Our target was an Asp23/Gls24 family envelope stress response protein from Micromonospora: MTAHPPTVPGVALPEPIIDAATVARIATETARQVDGVCAVNPASVRLHDQSVGLDLHLITWYGHNVAAVAETVRAAVADRITTSTGLTVVTVTVTVDDLLVPGVDGG

We began with this nanobody, numbered sequentially along its chain: EVQLVESGGGLVQAGESLRLSCAASGSTISSSSAGWYRQPPGKQREGVAAIISRGGTGYAESVKGRFAISKANAKNTVYLQMNSLRPEDTAVYYCKVLLGGREYWGQGTQVTVSS

Backbone model:
């Protein structure tokens, strides 16, 4: 997030600052908020020009459809990064590393 | 072969704290995910906390804000700090590590919280 500089007609474009750390923070927080996600590693970000690739690793709660959770994360992260930064999201890879089994009898 | 040994359980009063340890041997756990499960009396084993390989954590709603999982790679050990303990936290607590696609489990440590 950068503050907008003052606008002067005919002046060269301002220099927006979107760095890998900012993208990683937004992506990681977005993933953490998806229903069924238990834990998320910090997103790995590959930033090149106005394009970005992301890798996410999750632990999900057992009892959710793992493929559906992973796809929801992929889509939410791609959408949030696009809308928040204007970058072109080339890839979002989501890997589910583990499951955690919640209590079934009043857990 | 990978072995996990839990320790740190015991009898405490409600509101007190305990720290559980899960010492791993036979392989390093630095690149692994880990979790703590508990089995309350008469109930099925349930997951309470997880840590993914690079430090992301997650918690069951019933323990969120009271329990903290951590991993000390230099000591090859996973911890569970349990604060503000309640009688309903009474259970056998088990450590799990996922390493090389295999799950490894400890034998469990008893935690009993009296009211």
């Amino acid at each position: 997030m950068t503050a907008h500089p003052p606008t002067v007609p005919g002046v060269a474009l301002p220099e927006p600052i979107i760095d890998a750390a900012t993208v990683a923070r937004i992506a990681t927080e977005t993933a953490r908020q998806v229903d069924g996600v238990c834990a998320v590693n910090p997103a790995s970000v590959r930033l090149h020009d106005q394009s970005v690739g992301l890798d996410l690793h999750l632990i999900t709660w057992y009892g959710h459809n793992v493929a559906a959770v992973a796809e929801t994360v992929r889509a939410a992260v791609a959408d949030r990064i696009t809308t928040s930064t204007g970058l072109t999201v080339v890839t979002v890879t989501v890997t589910v590393d583990d499951l955690l089994v919640p209590g079934v009898d009043g857990g | 072969e990978v072995q996990l040994v839990e320790s740190g359980g015991g009898l405490v009063q409600a509101g007190e704290s305990l720290r559980l340890s899960c010492a791993a041997s036979g392989s390093t756990i630095s690149s692994s995910s880990a979790g703590w499960y508990r089995q309350p009396p008469g109930k099925q084993r349930e997951g309470v906390a997880a840590i993914i390989s690079r430090g992301g954590t997650g918690y069951a709603e019933s323990v969120k804000g009271r329990f903290a999982i951590s991993k000390a790679n230099a000591k090859n050990t996973v911890y569970l700090q349990m604060n503000s303990l309640r009688p309903e936290d009474t259970a056998v607590y088990y450590c799990k590590v996922l390493l090389g696609g295999r799950e490894y489990w400890g034998q469990g440590t008893q935690v009993t919280v009296s009211s």

Every structure and outcome here was a computer prediction, and none was checked by experiment.

The first trial combined I52F in CDR2 with R102T in CDR3, and the modelled interaction got much weaker. Binder I52 had rested against target N41, H57, L58, I59 and D97, while R102 had no consistent partner. The variant could not be placed reliably on the target. A phenyl ring may have been too bulky for that site, though the two substitutions were not tested separately.

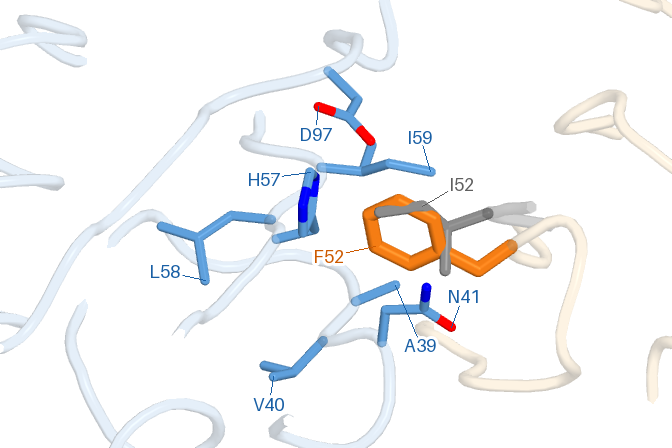
Here is I52F near target N41, H57, I59 and D97, with the old side chain gray, the new one orange and target residues blue. The close-ups each come from a single predicted structure, whose polar contacts are dashed; the text counts only contacts that most of the models share.

The second trial, S33R/S53T, came out far behind in the prediction. Both serines had made hydrogen bonds, S33 in CDR1 to target D98 and S53 in CDR2 to target N41. You might expect arginine to suit a nearby aspartate, but no dependable complex emerged, so we could not see which new side chain was responsible.

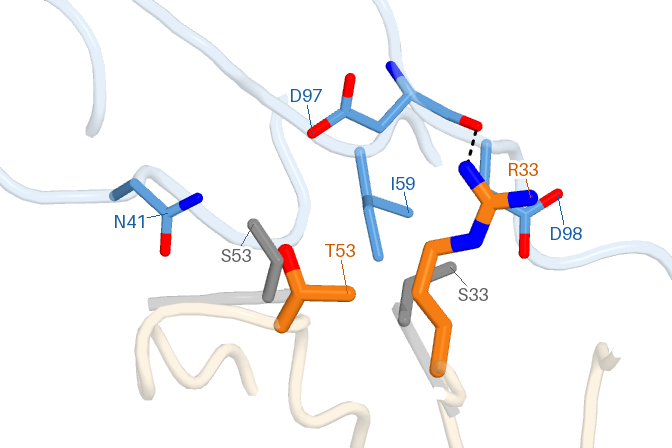
S33R/S53T is shown with target N41, I59, D97 and D98.

Next came I52T/R54N, both in CDR2, and the modelled interaction got much stronger. The smaller T52 stayed against target H57, L58 and I59, gave up N41 and D97, and reached A39. N54 kept the main-chain hydrogen bond to target N41, touched H57, and used its short amide to bond with the backbone of N41 and P42.

Around them, binder S53 exchanged its bond to target N41 for bonds to H57 and D97, S33 let go of target D98, and framework K43 formed a salt bridge with target D105. Compact polar side chains seemed to fit this surface better, although the credit belonged to the pair. Both were carried forward in the best design so far.

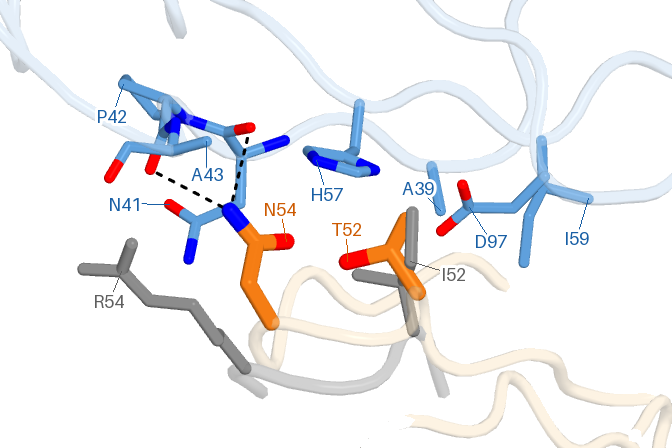
I52T/R54N appears among target A39, N41, P42, H57 and I59.

On that background, T57W/K96F was expected to hurt badly. In CDR2, T57 had only grazed the target, whereas W57 lay against target R32 and made main-chain bonds to R32 and V40. In CDR3, however, F96 traded a salt bridge with target D98 for nonpolar contact with L100. The binder shifted, gaining bonds to target N41 while framework Y37 and K43 lost their hold on target V101 and D105. Apparently the new contacts could not repay those losses.

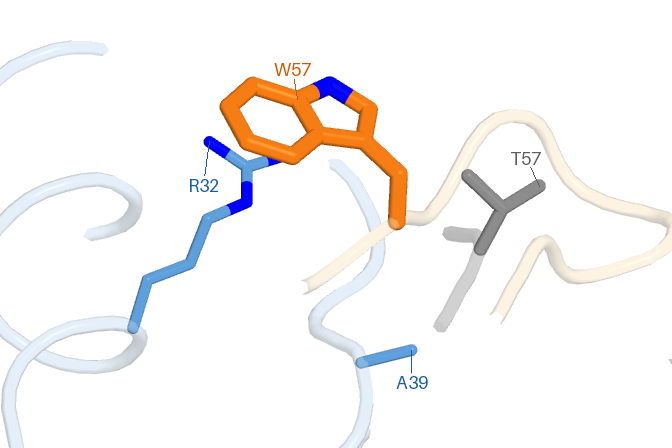
This view shows T57W with target R32 and A39.

With S53G/Y59N, both in CDR2, the prediction fell far behind the best design so far. S53 had hydrogen-bonded to target H57 and D97, and Y59 had lightly brushed target C38 and W61. Glycine may have made the loop too flexible, but the variant's placement was too uncertain to tell.

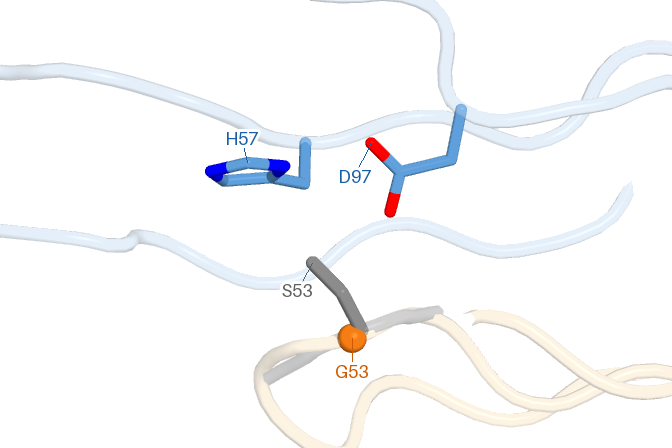
S53G is overlaid on the earlier design's pose, beside target H57 and D97.

The sixth trial put two tyrosines into CDR3, L98Y/E103Y, and greatly weakened the modelled interaction. Y103 replaced a repulsion between binder E103 and target D98 with a hydrogen bond and close contact, which sounds attractive. But Y98 lost the leucine's contact with D98 and hardly reached target D97, and the bridge from binder K43 to target D105 disappeared. Relieving one repulsion was evidently not enough.

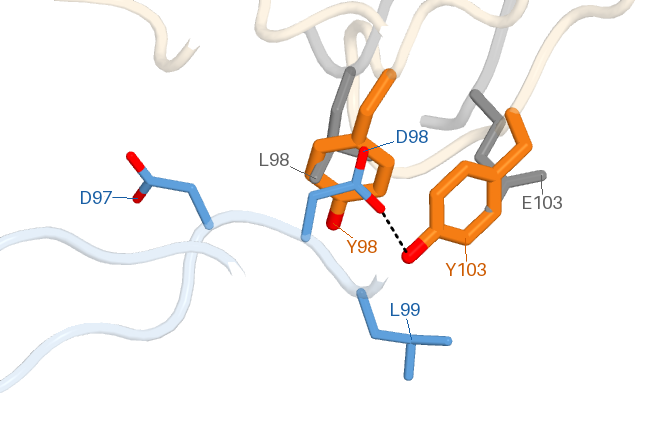
L98Y/E103Y is drawn with target D97, D98 and L99.

Then came a single CDR2 substitution, T52R, which was expected to hurt severely. Threonine had nestled among target A39, H57, L58 and I59, and with arginine there was no trustworthy arrangement of the two proteins. A long, charged side chain probably fitted poorly in this compact, largely nonpolar patch.

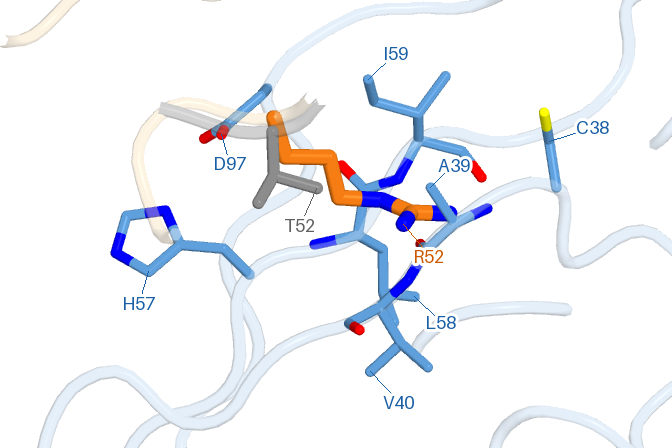
T52R is superimposed on the earlier design's pose, near target A39, H57, L58 and I59.

T52V/G56H also came out far behind in the prediction. Valine kept threonine's branched shape but removed its hydroxyl, while histidine added a ring where G56, also in CDR2, had skimmed target A39, V40 and N41. Either lost polarity or crowding could have mattered, and the complex was too poorly defined to distinguish them.

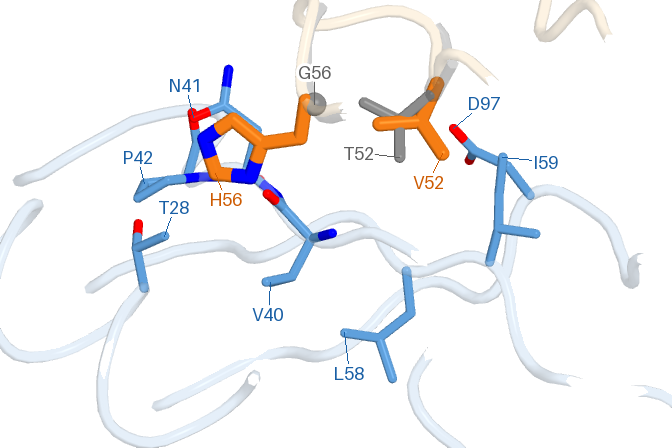
T52V/G56H is laid onto the earlier design's pose, with target V40, N41, P42 and I59.

In the ninth trial, T52V/L98N, the modelled interaction got much weaker. V52 kept target A39 and I59 but exchanged H57 and L58 for V40 and N41. In CDR3, N98 bonded to the backbone of target D97 instead of leaning on D98. Binder S53 switched back to target N41, and K43 lost its salt bridge. Two setbacks with valine hinted that threonine's hydroxyl mattered, though neither isolated it.

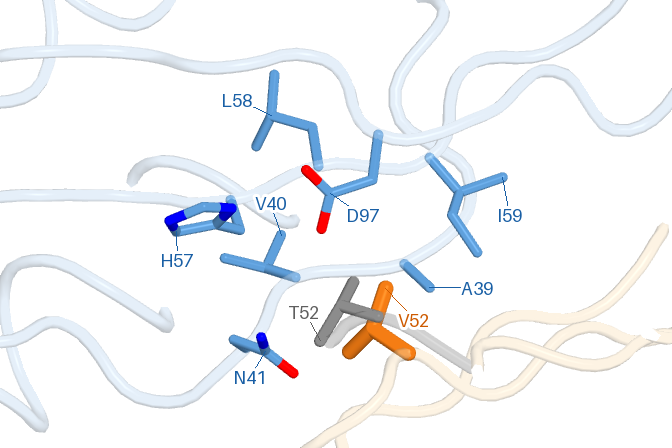
Here T52V sits among target A39, V40, N41, H57, L58 and I59.

T52N, on its own, was expected to hurt a great deal. Threonine's contacts with target A39, H57, L58 and I59 gave way to an unresolved interface. So polarity alone was insufficient at this position, and the short, branched shape probably counted too.

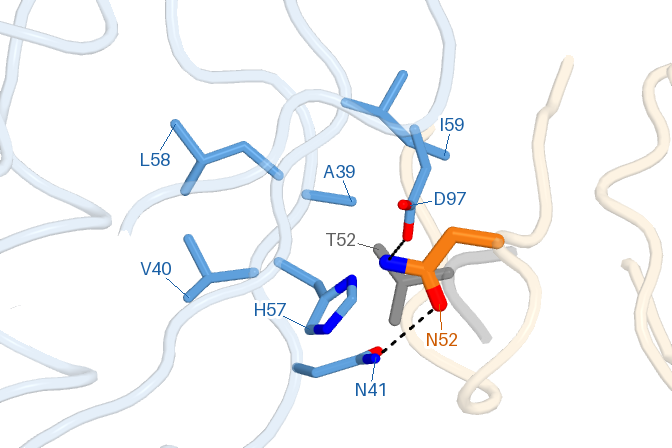
T52N is shown beside target A39, N41, H57, L58 and I59.

The next trial, T52S/N54R, left the modelled interaction far weaker. Serine bonded to target N41, as did binder S53, but it lacked threonine's methyl group and lost its packing. The restored R54 still engaged target N41 and P42, but no longer H57. In the framework, K43, E46 and G47 lost their contacts with target D105, G103 and V101, suggesting that changes in CDR2 could unsettle distant parts of the interface.

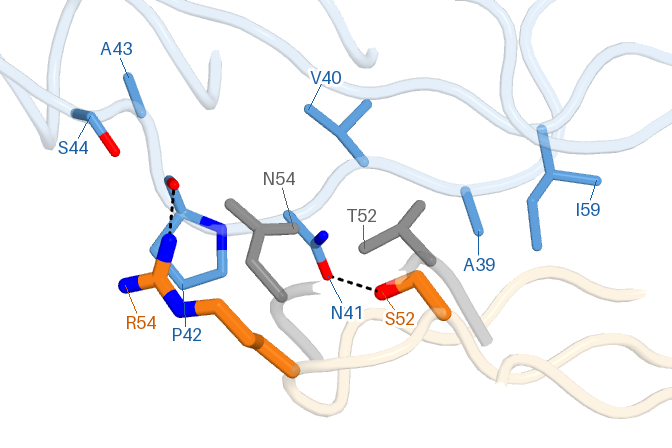
T52S/N54R appears with target A39, N41, P42 and I59.

I51Y/G56N, again in CDR2, trailed by a wide margin in the prediction. Both original residues had been peripheral, I51 near target I59 and G56 near target A39 through N41. Enlarging them yielded no convincing complex. Their slight contacts did not explain the loss, although the loop's own shape may have suffered.

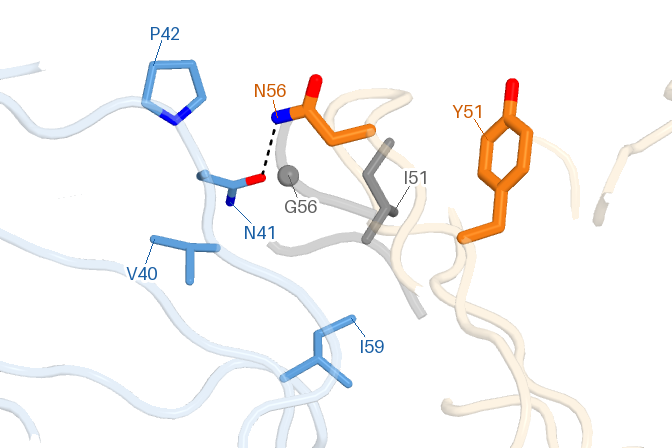
This close-up shows I51Y/G56N with target V40, N41, P42 and I59.

With N54Y/G58E, the modelled interaction weakened sharply. Tyrosine removed the amide that had bonded to the backbone of target N41 and P42, and glutamate put bulk and charge where CDR2 passed close to target C38 and A39. Both were plausible costs, but the new contacts could not be established.

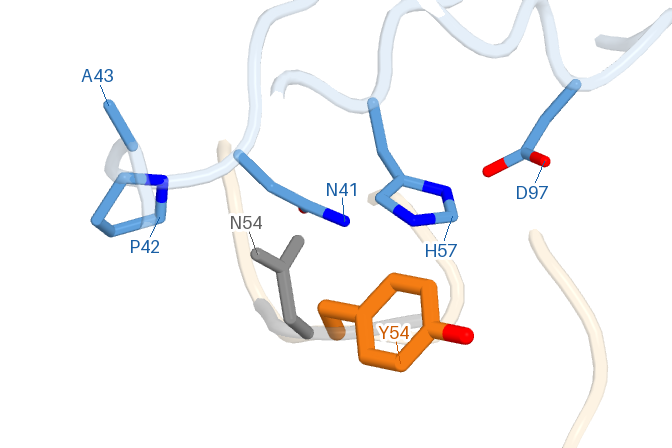
N54Y is drawn near target N41, P42, A43 and H57.

The fourteenth trial was S53A alone, and it came out ahead in the prediction. Alanine gave up the hydrogen bonds to target H57 and D97 and made only glancing contact with N41. But consider the rest of the binder. T52 left target H57 and L58 to touch V40 and hydrogen-bond to N41, and S33 regained its bond to target D98. Alanine may have let the loop settle better without the flexibility of glycine. The K43 salt bridge was lost here too, so its loss alone probably did not explain the earlier setbacks. S53A joined the best design so far.

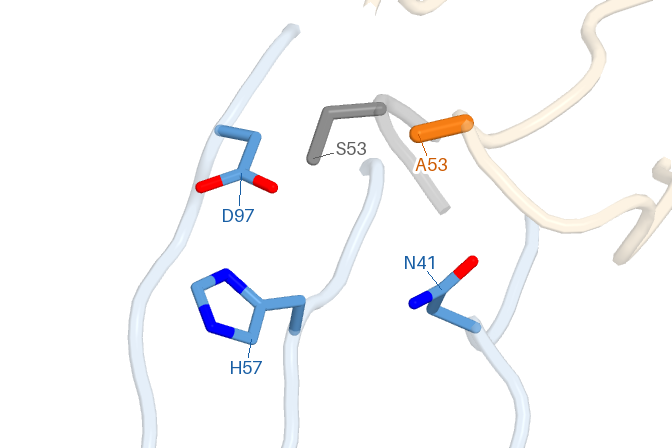
Here is S53A with target N41, H57 and D97.

Added to that design, S33V/L98R was expected to help. In CDR1, valine replaced the hydrogen bond to target D98 with packing against I59, D97 and D98. In CDR3, arginine preserved the leucine's contact with target D98 and added a salt bridge, whereas tyrosine and asparagine had both lost that contact. A closer fit and complementary charge may each have contributed, and both substitutions were kept.

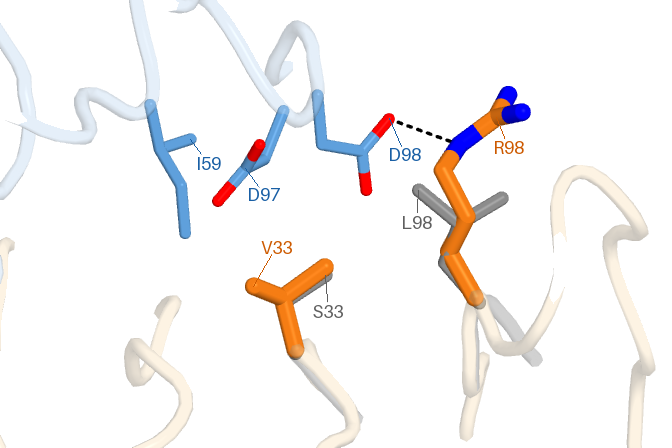
S33V/L98R is shown against target I59, D97 and D98.

Then N54T/G56Y, in CDR2, made the modelled interaction much weaker than in the best design so far. N54 had been hydrogen-bonded to target N41 and seated against N41 and P42, while G56 lay at the edge of target A39, V40 and P42. The variant had no reliable position on the target. Threonine may have lacked the reach, or tyrosine the room.

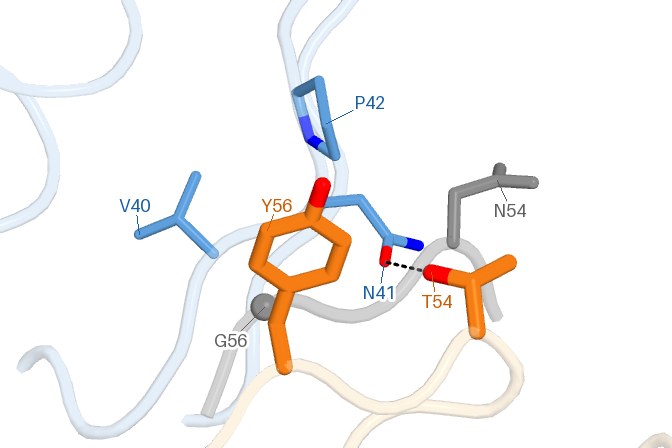
N54T/G56Y appears beside target V40, N41 and P42.

The best design overall therefore carried S33V/I52T/S53A/R54N/L98R. It came out far ahead of the start in the prediction, with a confidently modelled interface, and this was its sequence: EVQLVESGGGLVQAGESLRLSCAASGSTISSSVAGWYRQPPGKQREGVAAITANGGTGYAESVKGRFAISKANAKNTVYLQMNSLRPEDTAVYYCKVRLGGREYWGQGTQVTVSS

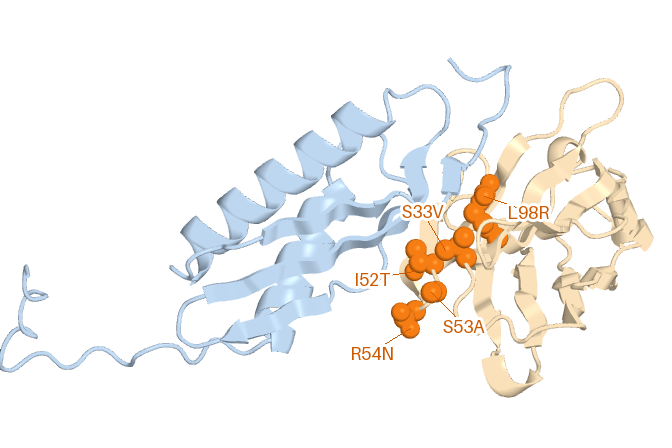
The whole final complex is shown with the target pale blue, the binder pale orange and the side chains that differ from the start as orange spheres.

So what did this target want from a binder? In CDR2, the predictions favored compact side chains: threonine at 52, to pack against target A39, V40 and I59 while bonding to N41, alanine at 53, and asparagine at 54, against target N41 and P42. Around target D98, they favored a small nonpolar residue at binder position 33 and positive charges at 96 and 98, and they tolerated the nearby E103. Of the retained substitutions, only S53A was tested alone.

Unchanged residues carried the rest of the modelled interface. Binder Y37 and G47 hydrogen-bonded to the target backbone at L99 and V101, A50 sat against target I59 and L100, and E46 and K43 met target G103 and D105.

The predictions disfavored arginine or asparagine in place of T52, and every other variant that replaced that threonine also fell behind. With less certainty, because those substitutions came in pairs, they argued against replacing N54, adding side chains at G56 or G58, removing the charge at 96, or introducing aromatic rings into these loops. Above all, they favored a close overall fit, since a new hydrogen bond was no guarantee of a stronger predicted interaction.